# Shaping a minibinder around a target tryptophan

A tryptophan on a β-strand stood at the centre of the binding site on this target, a DJ-1/PfpI domain-containing protein from Aphanomyces. The starting binder had 66 residues.

Target sequence: MATAPSALIPVANGSEEIETVCIQDVLVRGGVNVTLAAVGGDEKNVVKMSRGLHIKADVSIDECVDKSFDLIVLPGGLPGANHLRDSNPLIDMLRRQKESGKWYGAMCAALLLSFIITSC

Starting binder: RRRIEVTYRSGDRTMRWIFVGSPSDPKSDRLARLLFRLPLTLAAVLAALDDDDDDVEIDLRVVDDD

Here is the predicted structure of the unmutated complex.
């Protein structure tokens, strides 16, 4: 029996609530170990989502930089996507994810995330 | 490498998501199945929230790179 897959969902101020929650819920129901990571949240890892919902993430993205995940999934929403794009730790993790051949993906907000998501 | 691209259209609304990975082991295969189903769940939620009578289109495309 293989161990359960691991997934990272980075979330920022202005990320889309429905997308974030759907990704989390579907993956957890599918037996995936999900880590919700704040990018730029407060000291308690709380972010204010695009339509006003406050969500407390499990960890900050800085606590994830040396970890490996089977999947990284980025929710959409503006300005959330811009904050994710501007996170050097997250971008470094995405580059390693791409190089390793493990899964990564995003809800594409037009060209803002295109360089991260483009095919290999 | 495999790319899964999904486009959801309803009226003027267009949403896209893209996932890329290499299906090379049991964990990767399990994730691929979930990533195939995730857009359908999200689309159903978005469609349920839509007040308009617009038709919903979902286009799913799988591309393998060698």
């Amino acid at each position: 029996m293989a161990t359960a897959p691991s997934a990272l969902i980075p979330v920022a101020n202005g990320s889309e609530e429905i997308e974030t929650v759907c990704i989390q819920d579907v993956l957890v129901r599918g037996g995936v170990n999900v880590t919700l990571a704040a990018v730029g949240g407060d000291e308690k890892n709380v972010v204010k989502m695009s339509r006003g919902l406050h969500i407390k993430a499990d960890v900050s993205i800085d606590e994830c930089v040396d970890k490996s995940f089977d999947l990284i999934v980025l929710p959409g929403g503006l300005p959330g996507a811009n904050h994710l794009r501007d996170s050097n730790p997250l971008i470094d993790m995405l580059r390693r994810q791409k190089e390793s051949g493990k899964w990564y993906g995003a809800m594409c907000a037009a060209l803002l995330l295109s360089f991260i998501i483009t095919s290999c | 490498r495999r790319r899964i691209e999904v486009t959801y259209r309803s009226g003027d609304r267009t949403m896209r998501w893209i996932f890329v990975g290499s299906p090379s082991d049991p964990k990767s295969d399990r994730l691929a199945r979930l990533l195939f189903r995730l857009p359908l769940t999200l689309a159903a939620v978005l469609a349920a929230l839509d007040d308009d009578d617009d038709d919903v289109e979902i286009d799913l495309r799988v591309v393998d790179d060698d």

Both of the binder's first two strands and its first helix touched that tryptophan, W103. The second strand also paired with the target backbone from Y104 to C108, while the helix extended across target C22, I23 and V26. All structures and binding effects were computed, not measured. Each design was compared with the parent sequence, meaning the best one found up to that point.

## Design 1

The combined F19->Y, L31->G and L42->K change was predicted to hurt binding badly. In the parent sequence, binder F19 and L31 lay against target W103, and binder L42 against target C22 and M107. The variant could not be placed reliably, so its contacts were unknown. An added hydroxyl, a deleted side chain and a new charge could each have disturbed nonpolar packing.

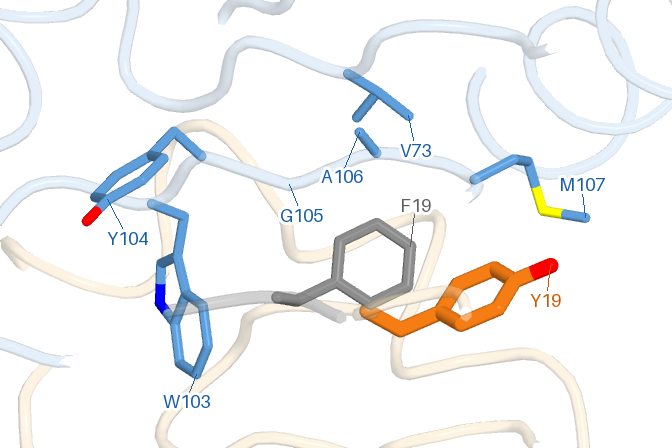
F19->Y laid onto the parent's pose, with the old side chain gray, the new one orange, and target residues including V73, W103 and G105 blue. Throughout, dashed lines are the polar contacts of just the one model drawn; a bond that most other predictions lack is treated as absent in the text.

## Design 2

Scoring I18->L, F19->L and L35->K suggested much poorer predicted binding. Binder I18 had hydrogen-bonded to the target A106 backbone, while F19 and L35 had met target W103. No dependable complex emerged. Plausibly, lysine was ill suited to the greasy surface of target L71 and W103, though the strand substitutions may also have mattered.

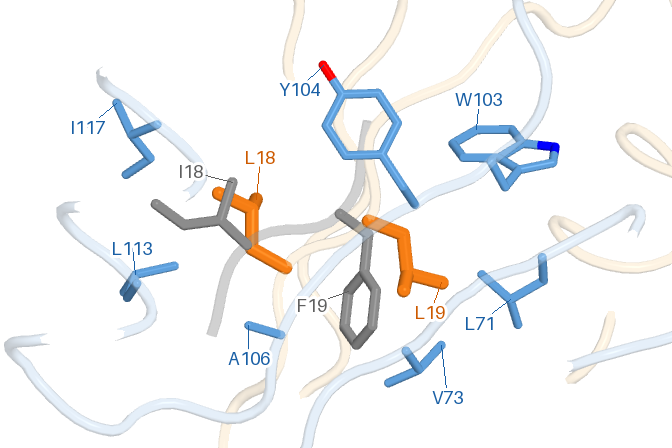
F19->L and I18->L beside target V73, W103 and A106.

## Design 3

I18->S, L31->F and T41->Q seemed to diminish modelled affinity. Binder S18 kept the backbone bond to target A106, and F31 kept leucine's partners, but Q41 only grazed target V26, where threonine had rested. Binder A32 also lost target W103, and L35 lost target L71, perhaps because the larger ring shifted the helix.

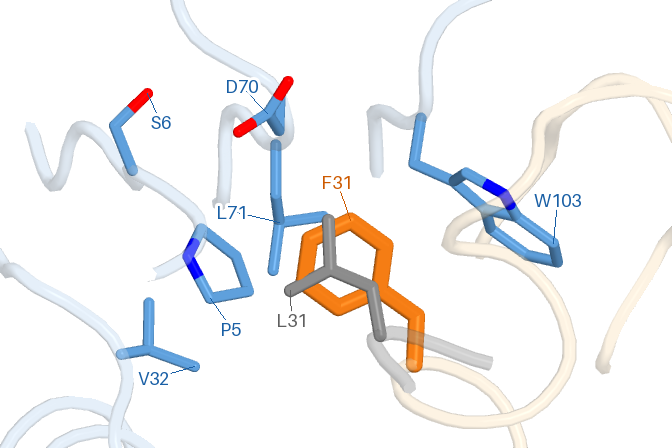
L31->F among target P5, D70, L71 and W103.

## Design 4

F19->M, L31->D and L42->R probably left the binder holding the target far less tightly, according to the prediction. No reliable arrangement was found. Both binder leucines had faced the target from the helix, so burying charges in their place was a likely cost, alongside losing the F19 ring.

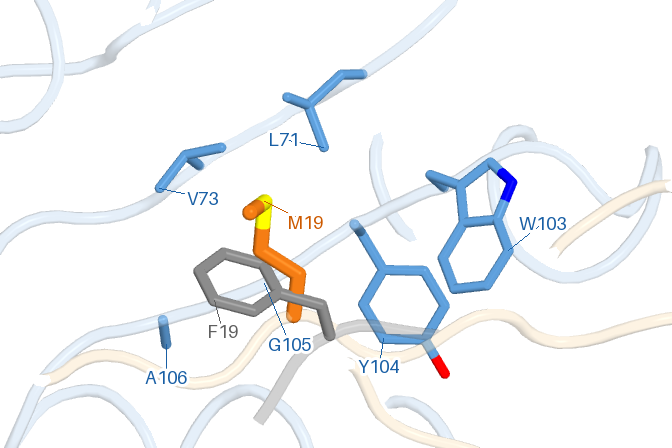
F19->M near target V73, W103 and G105.

## Design 5

The R16->F, F19->Y and K27->E change sharply hurt predicted binding. Binder R16 had bonded to the target C108 backbone, F19 had covered target V73, and K27 had formed a salt bridge with target D70. Glutamate might repel that aspartate, but without a trustworthy pose the cause stayed open.

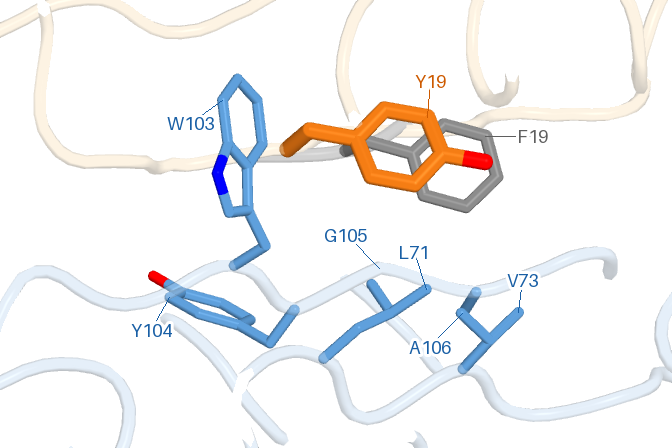
F19->Y with target L71, V73 and W103.

## Design 6

Scoring I4->Q and L34->F pointed to much weaker computed binding. Binder I4, on the first strand, had touched target W103, and helical L34 had met target L27 and G30. The variant's placement was uncertain. Polarity beside the tryptophan or crowding between the helices could have been responsible.

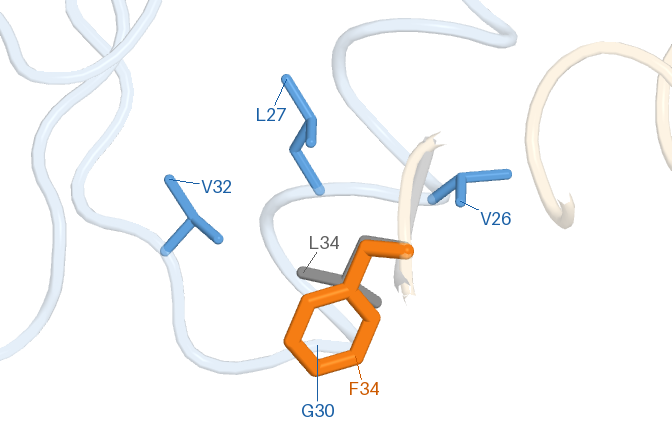
L34->F facing target V26, L27 and G30.

## Design 7

L34->K and V45->P appeared to lower predicted affinity. Binder K34 still met target G30 but gave up target L27. Binder P45 settled against target I18, which valine had only brushed, yet proline lacks a backbone NH and may have strained the helix.

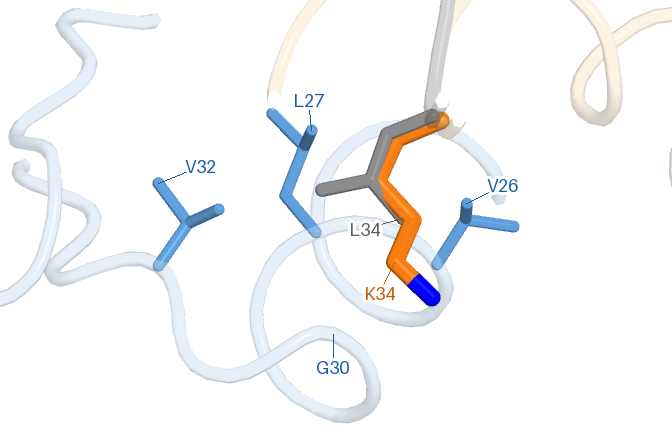
L34->K beside target L27 and G30.

## Design 8

With F19->D, L38->I and L42->V, the binder was expected to bind far less tightly. Binder D19 no longer covered target V73 or W103. On the helix, I38 added target L27, while the shorter V42 lost target I18. Trading an aromatic ring for a small charged group looked the likeliest cost, although it was not tested alone.

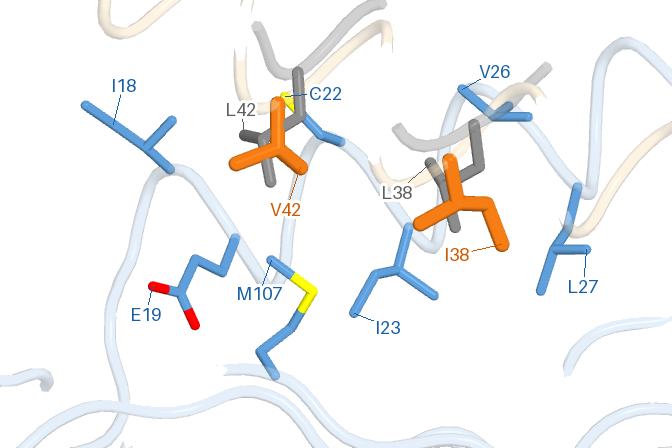
L38->I and L42->V against target C22, I23, V26 and M107.

## Design 9

The R1->H, F19->W and V20->M change greatly hurt modelled binding. Binder H1 stayed peripheral, W19 met the same target residues as phenylalanine, and M20 kept its backbone bond and packing with target Y104. These contacts did not explain the drop.

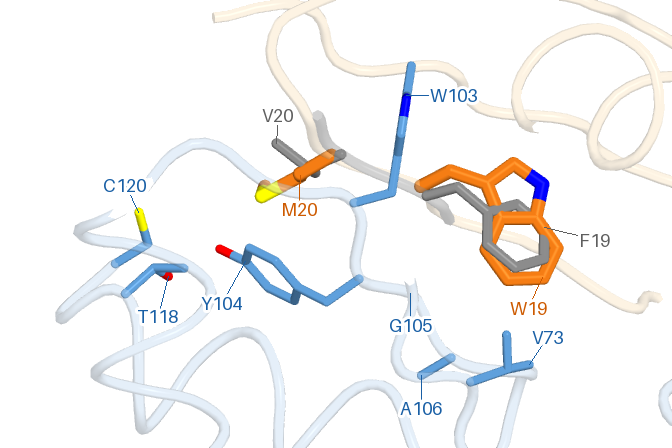
F19->W and V20->M with target V73, W103 and Y104.

## Design 10

Scoring I18->V, P23->N and R37->E suggested better predicted binding. Binder V18 kept its bond to target A106 and reached target L113. In the loop, where proline had made no lasting contact, N23 hydrogen-bonded to the backbones of target S100 and G101. Asparagine offers donors that proline lacks, which may have helped. Binder position 37 stayed off the interface. All three substitutions entered the parent sequence.

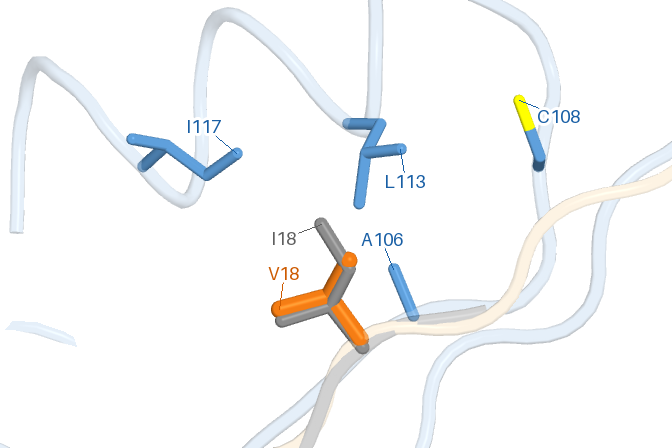
I18->V near target A106 and L113.

## Design 11

R3->E, N23->Y and L49->F seemed to reduce computed affinity. Binder Y23 lost the hydrogen bonds to target S100 and G101, and E3 lost a faint contact with target I117. Binder F49 leaned on target I18 more fully than leucine had, but apparently too little to offset the detached loop residue.

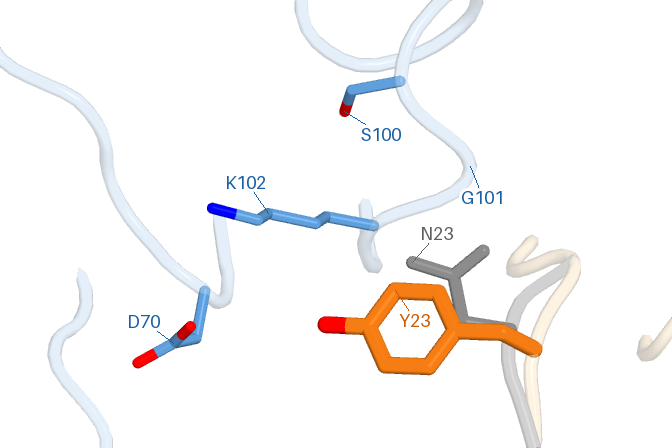
N23->Y beside target S100 and G101.

## Design 12

F19->L, S28->A and L38->M likely left the binder much more loosely bound in the model. Binder L19 fell short of target V73, and A28 lost the hydrogen bond to target W103, although M38 added target L27. Binder L31 also parted from W103, suggesting that the cluster around the tryptophan had loosened.

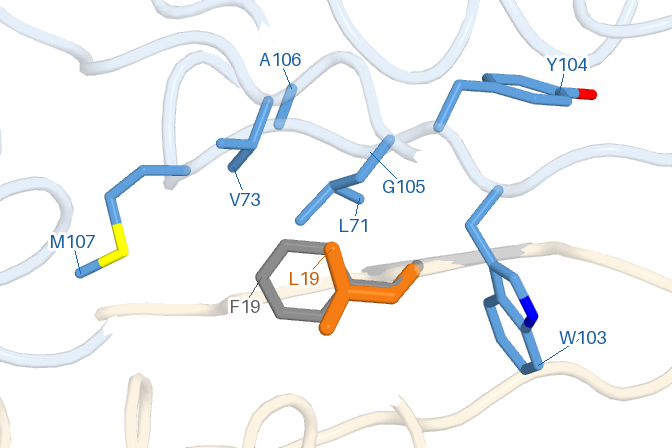
F19->L among target V73, W103 and G105.

## Design 13

The W17->M, R30->Q and A32->F change was predicted to help binding. Each binder position kept its partners: M17 met target M107, Q30 met target P5 and the G30 backbone, and F32 met target W103. Phenylalanine could cover more of the tryptophan than alanine, but no substitution was isolated. All three were carried forward.

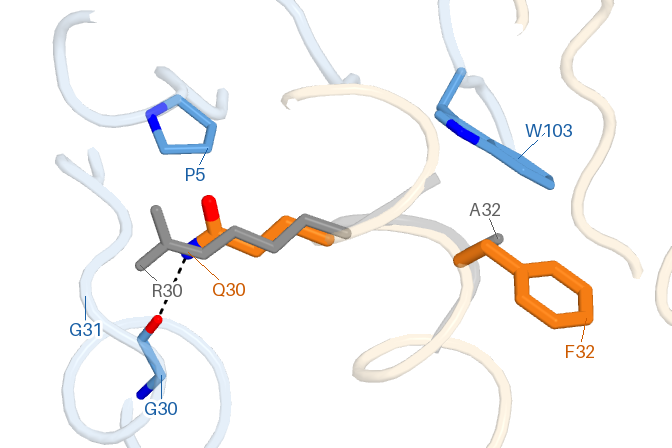
R30->Q and A32->F with target P5, G30 and W103.

## Design 14

Scoring R16->M and S22->Y indicated poorer modelled binding. Binder M16 retained target C108 and L113, and Y22 in the loop retained target G101. Only the contact between binder M15 and target C108 disappeared, leaving the decline largely unexplained.

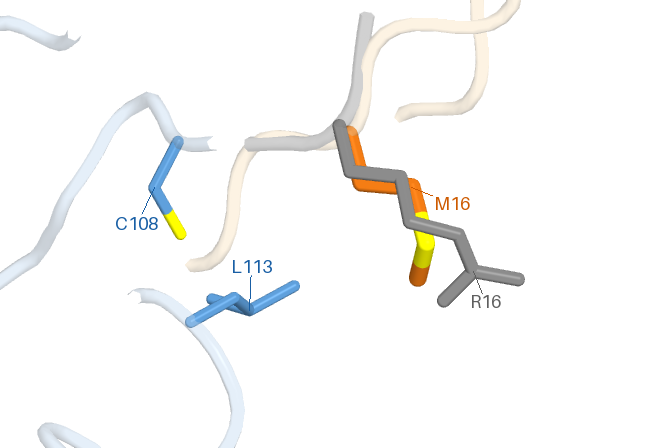
R16->M beside target C108 and L113.

## Design 15

T14->V, L35->Y and L38->F seemed to diminish predicted affinity severely. Binder position 14 remained out of contact, while Y35 lost target L71 and F38 lost target V26. The hydrogen bonds from binder N23 vanished too. Two bulky rings on the helix may have displaced the binder.

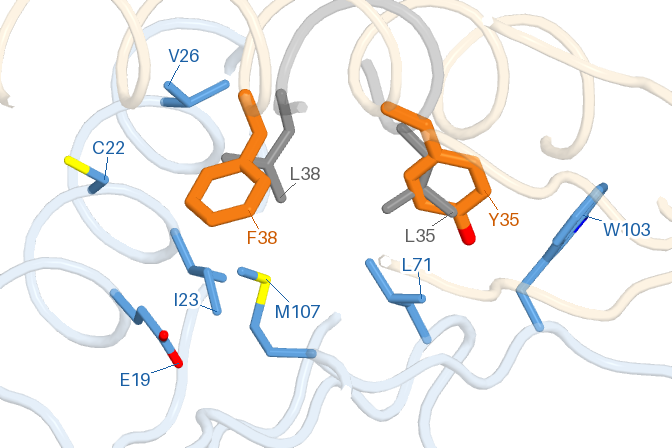
L38->F and L35->Y near target I23, V26, L71 and W103.

## Design 16

After V18->A, Q30->N and L31->V, the binder was predicted to grip the target far less tightly. Each shorter side chain gave something up: A18 lost target L113, N30 lost the bond to target G30, and V31 lost target P5 and D70. Together they probably left the interface underfilled.

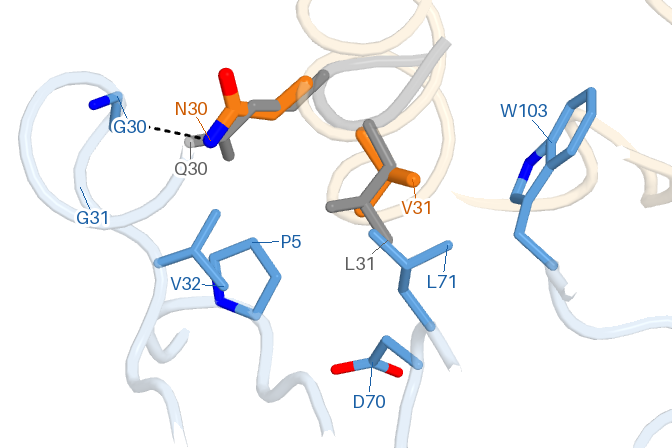
L31->V and Q30->N with target P5, G30, D70 and W103.

## Design 17

The V6->L and G21->A change helped computed binding. At the end of the binder's second strand, A21 rested on target W103, which glycine had only skimmed. Its methyl group may have filled a gap, while L6, still off the interface, could have acted through the fold. A few contacts lapsed, including the bond from binder Q30 to target G30. Both substitutions joined the parent sequence.

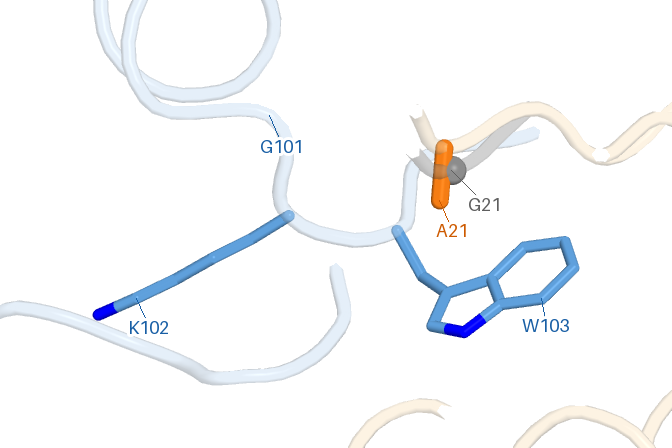
G21->A next to target G101, K102 and W103.

## Design 18

Scoring R3->S, R16->L and V20->F suggested weaker predicted binding. Binder S3 no longer brushed target I117, and L16 kept its backbone bond but lost target L113. Binder F20 added contact with I117 while holding target Y104, which apparently did not compensate.

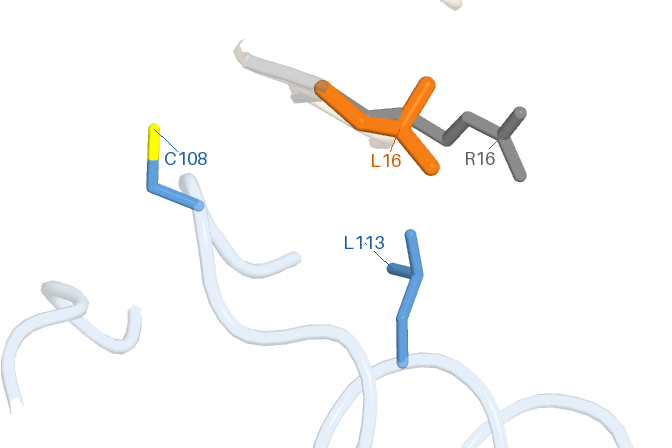
R16->L near target C108 and L113.

## The resulting binder

Design 17 was the best overall, with far better predicted binding than the start. It carried V6->L, W17->M, I18->V, G21->A, P23->N, R30->Q, A32->F and R37->E.

Final binder: RRRIELTYRSGDRTMRMVFVASNSDPKSDQLFRLLFELPLTLAAVLAALDDDDDDVEIDLRVVDDD

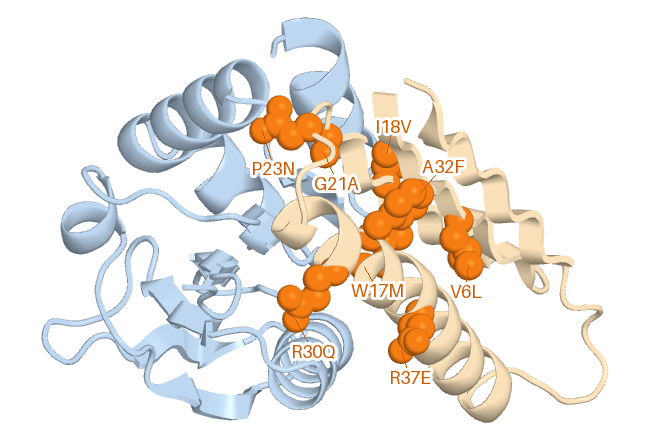
The final complex, with the target pale blue, the binder pale orange and side chains that differ from the start as orange spheres.

## What the predictions favored

The predictions favored enclosing target W103 in closely fitting nonpolar side chains: binder I4, F19, A21, L31, F32 and L35, with S28 supplying hydrogen bonds. Every design that replaced F19 fared far worse, even with another aromatic residue. Because substitutions always came in groups, preferences at single positions remained inferences.

The favored binder also paired its second strand with target Y104, A106 and C108, keeping arginine at binder position 16 and valine at 18 and 20. Polar residues suited the rim, where binder N23 bonded to the target's S100–G101 backbone and binder K27 paired with target D70.

Along the binder helix, the predictions favored leucine at 31, 34, 35, 38 and 42. Designs that put charges, bulky rings or smaller side chains at these positions all ranked lower, even when they gained contacts elsewhere.